The target was a Tyr recombinase domain-containing protein from Bacteroidota.

Target sequence: MTLYTKNGQRKYLNQIERLSFLAEAKNQPIEVKLFCELLFYTGARIAEIHNLTFQNVDLGNGTVIIESLKKRRRGVYREIPIPDFLLEDIDFFAQKMQLKPRQPLWSFSLRTASRIIKKVMTLAQIHGIRCSAKSLRHGFAVHAVTIAPLTMVKKWLGHSKLETTEIYLNIVGEEEREIMRRVW

Starting nanobody sequence: EVQLLESGGGEVQPGGSLRLSCAASGFTLSDYAMSWYRQAPGKQREWVSIIFPSGSTSYAESVKGRFTISRDNAKNTLYLQMSSLRAEDTAVYYCARRHENYLTLPREERDYWGQGTLVTVKP

Computed backbone of the complex, before any changes:
């Protein structure tokens, strides 16, 4: 996997693009807003967020419990912390919609979820190759490796091998300069 | 500096009621999500209820309809009103506040805890 096209275009969202996506997500109706925010704050795959049920939201631990869908086996989970404000908003939404524990959080299909993400990204002025949920996940990973231990990022992304997560350490530019400033 | 002090525990008959209190100092209670947990002898600590800064509340399935979380912002105090108590509610009850940086902390370090208050529901 590479983070650039053969023409040198980024496959990942930079911080400006990530924050533009988040700002646009906050302007959406509540269900779409929550879906977008969960993608943003967890770095999870769109299918993994779409698969969530209300019982996967752990109010006590402040986490979401995500089934990793890229493994060849089902029943593999990871737990990702999310901000308390998002936790509260999901709980409020679920109570208002009277969701049961095993009930899916979302009323729309995975195909509709993909169209929603592309629409929100377009509204956030994200176009072309980066206009997909995958670029948001890549952007999460690039950011996360600058602020958290690599093994923790590996866990959050659901990677089975550390080498898969290590590709995000190959990003040069302002993020690398900021890390080096802390060393110096 | 963050301190949480639980009180109000005691012995009660089945079907009885108790109100637990958690006095908070070193922070403004209404600015944070606050929770109650409990730990029965020989069991893992379990989440009971949460109140968010907005005042929104949620409960574990085992206590819904019997327990009510609330707060008094003027007294900087969290409450748990327990009613219709059962033997399985016997536990040490703790109040907790999530740490500011909990997103990057190990699970054991994600919360500030009080010392706990014992509730015993007689068989």
């Amino acid at each position: 996997m590479t983070l650039y096209t053969k023409n040198g275009q980024r496959k990942y969202l930079n911080q400006i693009e990530r924050l533009s996506f988040l700002a646009e997500a906050k302007n959406q109706p509540i269900e779409v807003k929550l879906f977008c925010e969960l993608l943003f704050y967890t770095g999870a795959r769109i299918a993994e967020i779409h698969n969530l049920t209300f019982q996967n939201v752990d109010l006590g631990n402040g986490t979401v419990i995500i089934e990793s869908l890229k493994k060849r086996r089902r029943g593999v989970y990871r737990e990702i912390p999310i901000p308390d404000f998002l936790l509260e908003d999901i709980d409020f939404f679920a109570q208002k919609m009277q969701l049961k524990p095993r009930q899916p959080l979302w009323s729309f299909s995975l195909r509709t979820a993909s169209r929603i993400i592309k629409k929100v990204m377009t509204l956030a002025q994200i176009h072309g190759i980066r206009c997909s949920a995958k670029s948001l996940r890549h952007g999460f990973a690039v950011h996360a490796v600058t602020i958290a231990p690599l093994t923790m990022v590996k866990k959050w992304l659901g990677h089975s091998k550390l080498e898969t997560t290590e590709i995000y350490l190959n990003i040069v530019g302002e993020e690398e300069r900021e890390i080096m400033r802390r060393v110096w | 500096e963050v301190q949480l002090l639980e009180s109000g525990g005691g012995e009660v008959q089945p079907g009885g009621s108790l109100r637990l209190s958690c006095a908070a100092s070193g922070f403004t209670l209404s600015d944070y999500a606050m929770s109650w947990y409990r730990q029965a002898p020989g069991k893992q600590r379990e989440w009971v209820s949460i109140i968010f800064p907005s005042g929104s509340t949620s409960y574990a399935e085992s206590v819904k309809g019997r327990f009510t979380i609330s707060r008094d912002n003027a007294k900087n105090t969290l409450y748990l009103q327990m009613s219709s108590l059962r033997a399985e509610d016997t536990a040490v009850y703790y109040c907790a506040r999530r740490h500011e940086n909990y997103l990057t902390l190990p699970r054991e370090e994600r919360d500030y805890w009080g010392q706990g208050t014992l509730v015993t529901v007689k068989p």

All structures and mutation effects were inferred from computer predictions, not measured.

With F52→K/R107→H in the nanobody, computed binding went down sharply. F52 in CDR2 had rested against target L87 and E88, while R107 in CDR3 had formed a salt bridge with target E79. The variant could not be placed reliably, and either loss may have been responsible. The starting design remained the parent sequence.

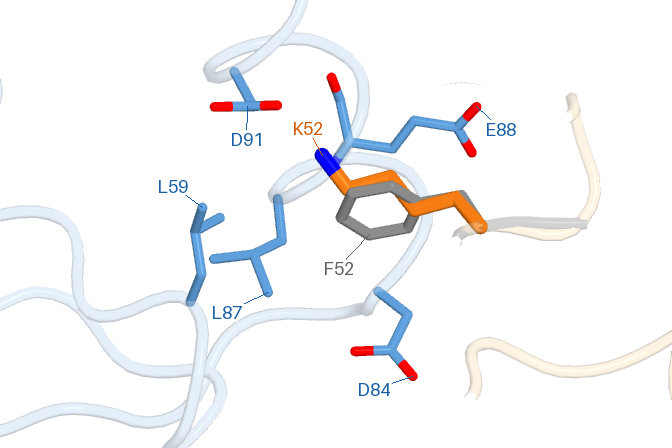
F52→K laid onto the parent's pose, with the old side chain in gray, the new one in orange and target residues, including L87 and E88, in blue. The close-ups each come from a single predicted structure, whose polar contacts are dashed; some don't hold up in repeat predictions, and the text doesn't count them.

A33→S/F52→G came out far behind in the prediction. A33 in CDR1 had only grazed target D84, so stripping the aromatic ring from position 52 was the likelier cause, though there was no dependable pose to support that inference.

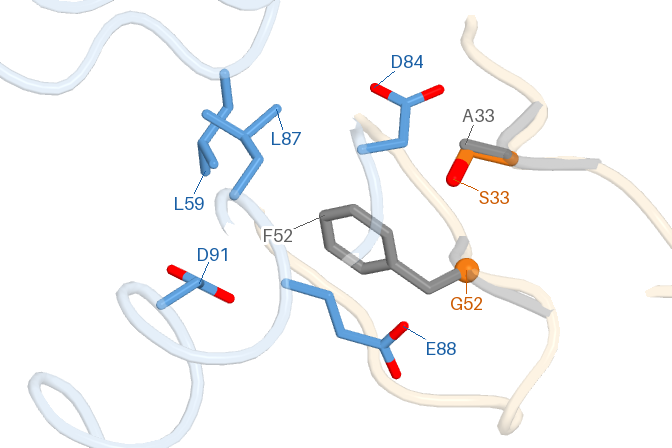
A33→S/F52→G laid onto the parent's pose, near target D84, L87 and E88.

S58→N/Y102→L left computed binding about level and was not kept. In CDR2, asparagine preserved serine's hydrogen bond to target D91 and added packing against target L59 and D91. In CDR3, leucine gave up tyrosine's hydrogen bonds to target I82 and D84, and neighboring L103 moved from target P81–P83 to W156. Those bonds may have been dispensable, or the changes may have offset each other.

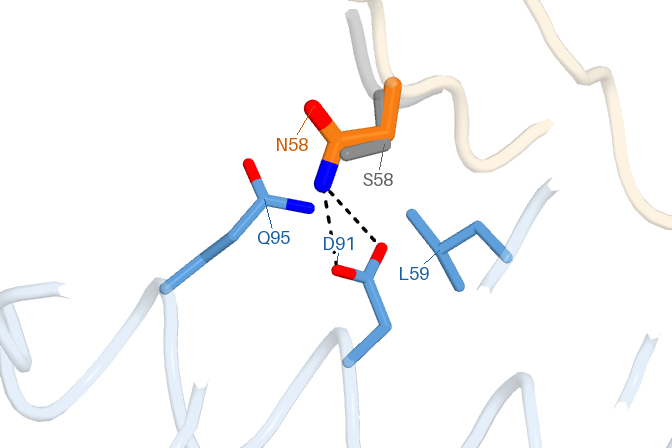
S58→N beside target L59, D91 and Q95.

The modelled interaction got much weaker with I50→Y/R98→K, and no trustworthy pose emerged. R98 in CDR3 had hydrogen-bonded to the backbone of target L59 and G60 while forming a salt bridge with target D84. Lysine keeps the charge but lacks the branched tip that lets arginine serve several partners. Tyrosine might also have crowded target L59, which the nanobody's I50 had only brushed.

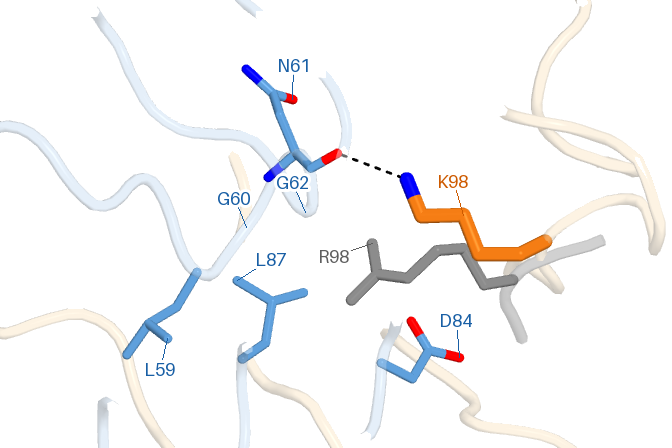
R98→K near target L59, G60 and D84.

L103→P/D111→Q outperformed the parent sequence in silico and replaced it. Of leucine's contacts with target P81, I82 and P83, proline kept only the first, but it may have stiffened CDR3. Later in that loop, D111 had lacked a steady partner, whereas glutamine, whose amide can donate hydrogen bonds, bonded to the backbone of target G60. Either mutation could have supplied the gain.

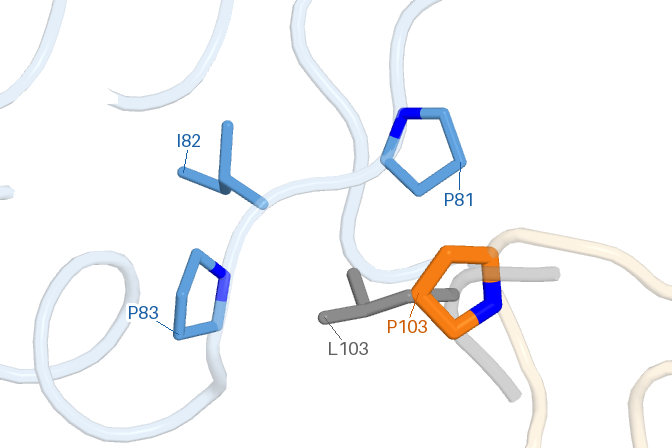
L103→P beside target P81, I82 and P83.

Computed binding went down with S58→R/T104→S. Arginine replaced serine's hydrogen bond to target D91 with a salt bridge and also leaned on target L59 and Q95, while CDR3 position 104 made only glancing contacts before and after. However, the nanobody's Y37 stopped packing against target G60 and its Q111 lost the hydrogen bond there, which may have outweighed the new charge pair.

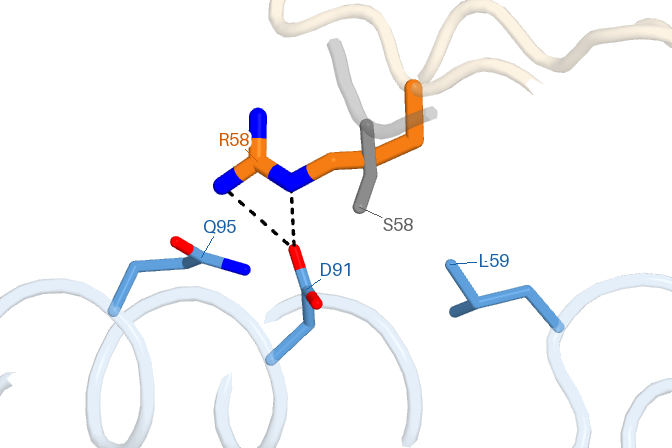
S58→R with target L59, D91 and Q95.

F52→V/S58→H underperformed badly in silico. The mutations removed the ring lying against target L87 and E88 and the hydroxyl bonded to target D91. Valine may be too short to stand in for phenylalanine, but the pose was too uncertain to show any new contacts.

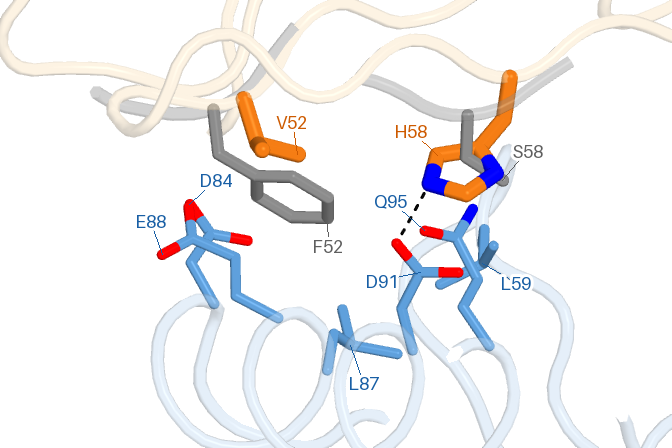
F52→V/S58→H near target L87, E88 and D91.

S58→R/P103→F/T104→L came out behind in the prediction. Arginine again paired with target D91, phenylalanine kept proline's contact with target P81, and leucine gained packing against target I147 and A148. These contacts did not explain the decline, although both variants carrying R58 had now fallen behind.

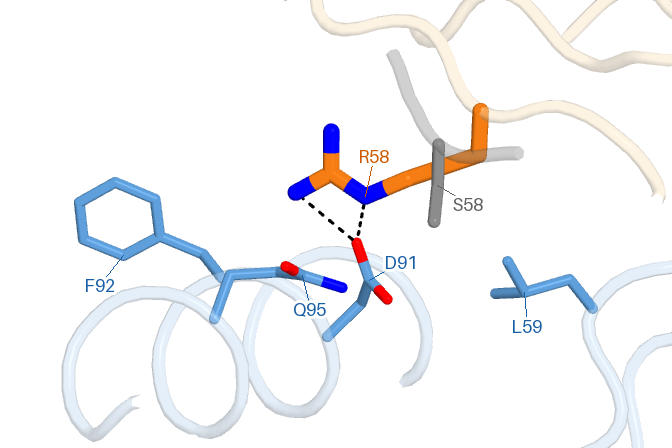
S58→R among target L59, D91, F92 and Q95.

F52→L/P103→L made the modelled interaction far weaker. The parent's F52 had touched target L87 and E88, and its P103 target P81, but the variant found no convincing placement. Because the starting design had tolerated L103, suspicion fell mainly on position 52.

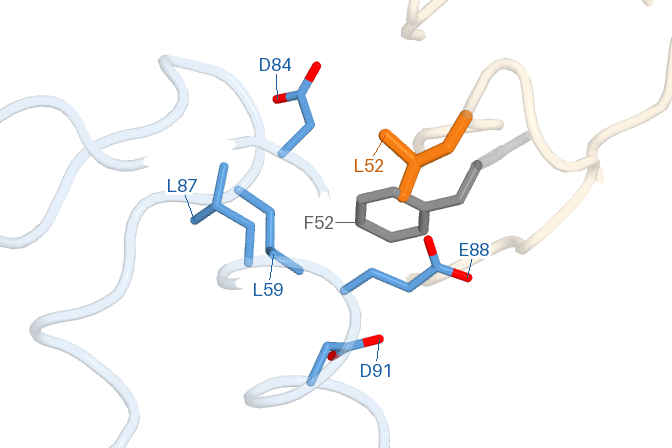
F52→L near target D84, L87 and E88.

With F52→L/R110→K, computed binding dropped steeply. Leucine still reached target E88 but no longer L87. In CDR3, R110 had sat near the like-charged target K155, whereas lysine formed a salt bridge with target E79. Despite that pairing, the nanobody shifted and its framework residues Y37 and W47 lost hold of target G60, suggesting that F52 helped set the overall orientation.

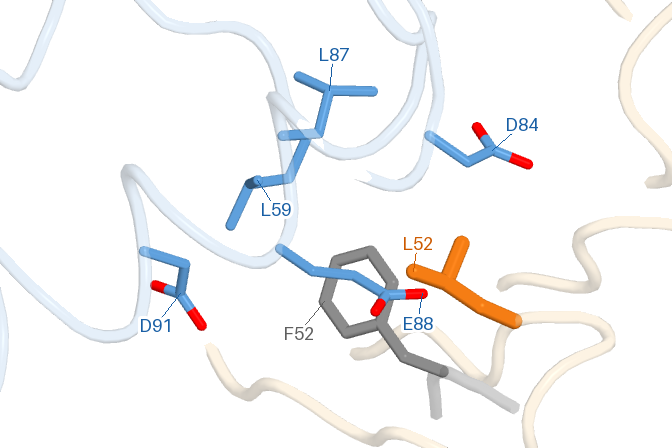
F52→L with target L59, L87 and E88.

S35→N/Y102→Q came out ahead in the prediction and became the parent sequence. S35 in CDR1 had made no lasting contact, but the longer asparagine packed against target G60 and hydrogen-bonded to its backbone, while the nanobody's Y37 lost its bond there. Glutamine gave up tyrosine's contact with target P81. Elsewhere, nanobody R98 and R110 gained contacts with target N61 and E79, respectively. A better grip on the target loop around G60 was a plausible explanation, though neither mutation was tested alone.

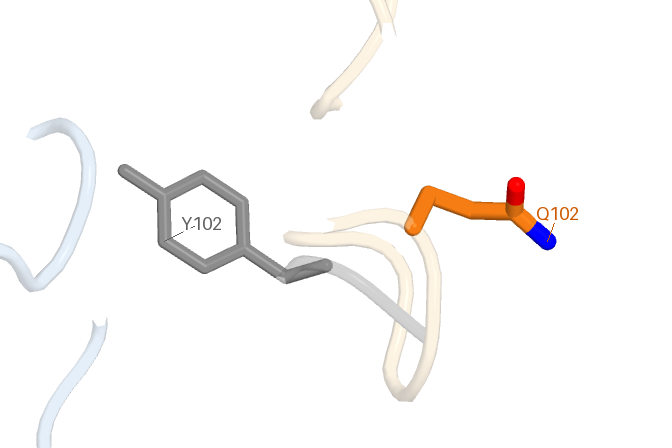
Y102→Q with the old binder laid onto the new pose, and no target residue near enough to draw.

The modelled interaction weakened with R98→T/R107→Y. Short, neutral threonine kept a hydrogen bond to target G60 but lost arginine's bonds to target L59 and N61 and its salt bridge to D84. Tyrosine gave up R107's salt bridge to target E79. The pose shifted, and although the nanobody's H99 picked up contacts with the target loop, they apparently could not replace the lost charge pairs.

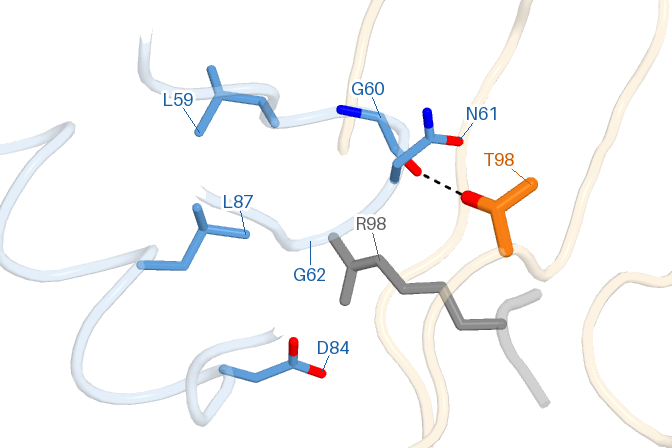
R98→T near target L59, G60, N61 and D84.

Computed binding went up with P53→S/S58→G/E100→P, and all three mutations were carried forward. Positions 53 in CDR2 and 100 in CDR3 had no steady target contact before or after, and glycine surrendered serine's hydrogen bond to target D91. The nanobody's F52, however, gained packing against target D84. Since proline restricts a backbone and glycine frees it, the benefit may have come from loop shape.

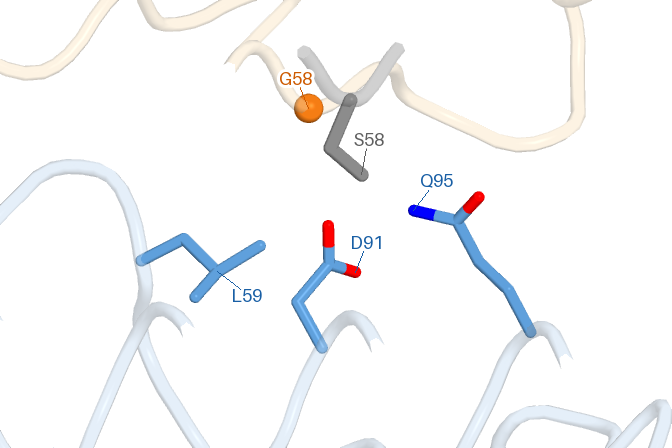
S58→G beside target L59, D91 and Q95.

N35→S/Q102→Y/Q111→F underperformed the new parent sequence in silico. Serine lost asparagine's hydrogen bond to target G60, and phenylalanine merely rested on target N61, where Q111 had bonded to both G60 and N61. The restored tyrosine bonded to the backbone of target N61 and G62, but that seemingly did not make up for the amides at 35 and 111.

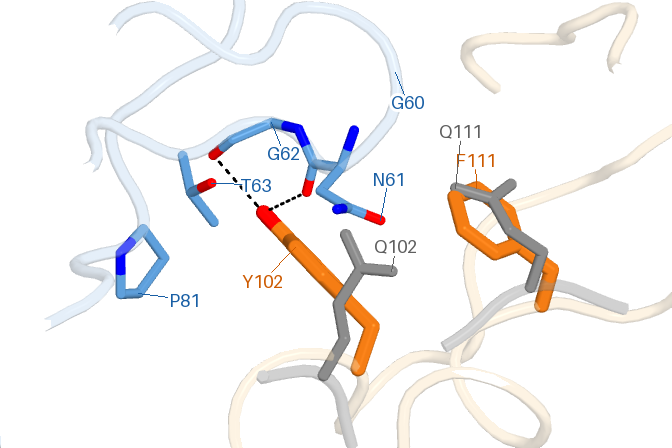
Q102→Y/Q111→F near target G60, N61, G62 and P81.

F52→L/P103→T fell far behind in the prediction. Phenylalanine had spanned target D84, L87 and E88, whereas leucine touched only E88, and the nanobody's S56 lost its hydrogen bond to that residue. Threonine stayed against target P81 but lacked the bond that proline's backbone had made to target K155. The ring was again the likelier loss, since leucine at 52 had fared poorly with each accompanying mutation.

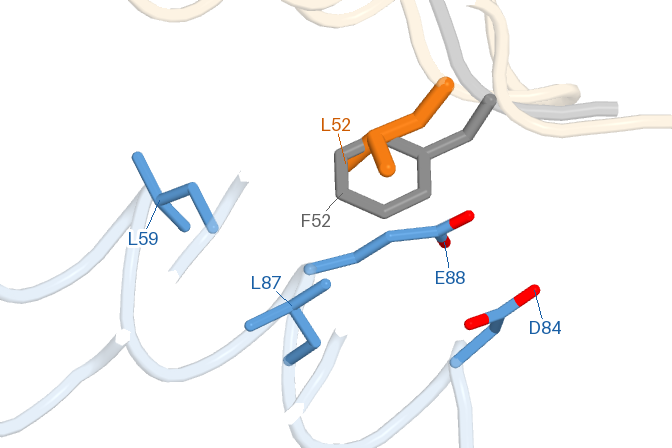
F52→L beside target L59, D84, L87 and E88.

The best design overall carried S35→N/P53→S/S58→G/E100→P/Y102→Q/L103→P/D111→Q. Its interface was confidently modelled, and it came out far ahead of the starting nanobody in the prediction.

Final sequence: EVQLLESGGGEVQPGGSLRLSCAASGFTLSDYAMNWYRQAPGKQREWVSIIFSSGSTGYAESVKGRFTISRDNAKNTLYLQMSSLRAEDTAVYYCARRHPNQPTLPREERQYWGQGTLVTVKP

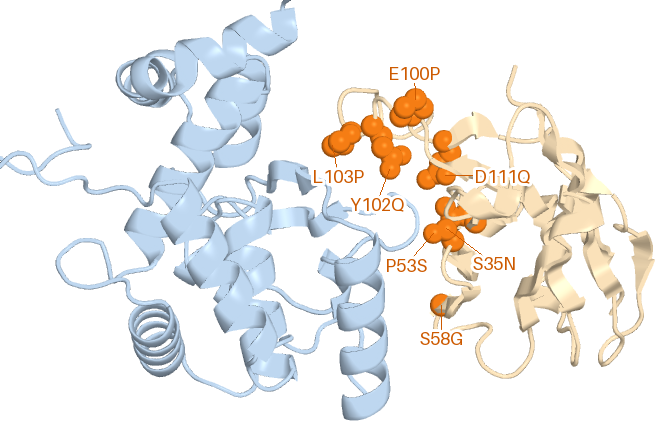
The final complex, with the target in pale blue, the nanobody in pale orange and side chains that differ from the start as orange spheres.

Against this target, the predictions favored a binder that gripped both the L59–N61 loop and the helix bearing D84, L87 and E88. The loop's exposed backbone suited hydrogen-bond donors, namely the nanobody's N35, R98 and Q111, with hydrophobic W47 and I50 covering target L59. The helix suited phenylalanine at nanobody position 52, alongside serines at 54 and 56 bonding to target E88. Arginine at 98 matched the charge of target D84, and arginines at 107 and 110 matched target E79. Prolines at nanobody positions 100 and 103 and glycine at 58 belonged to favored combinations, though their individual worth was not established.

The predictions argued most strongly against replacing F52, since every variant lacking it fell far behind, albeit always with another mutation present. They also disfavored combinations that replaced R98 or R107, removed the amides at 35 and 111, or put a bulky arginine at 58, even when it made a new salt bridge.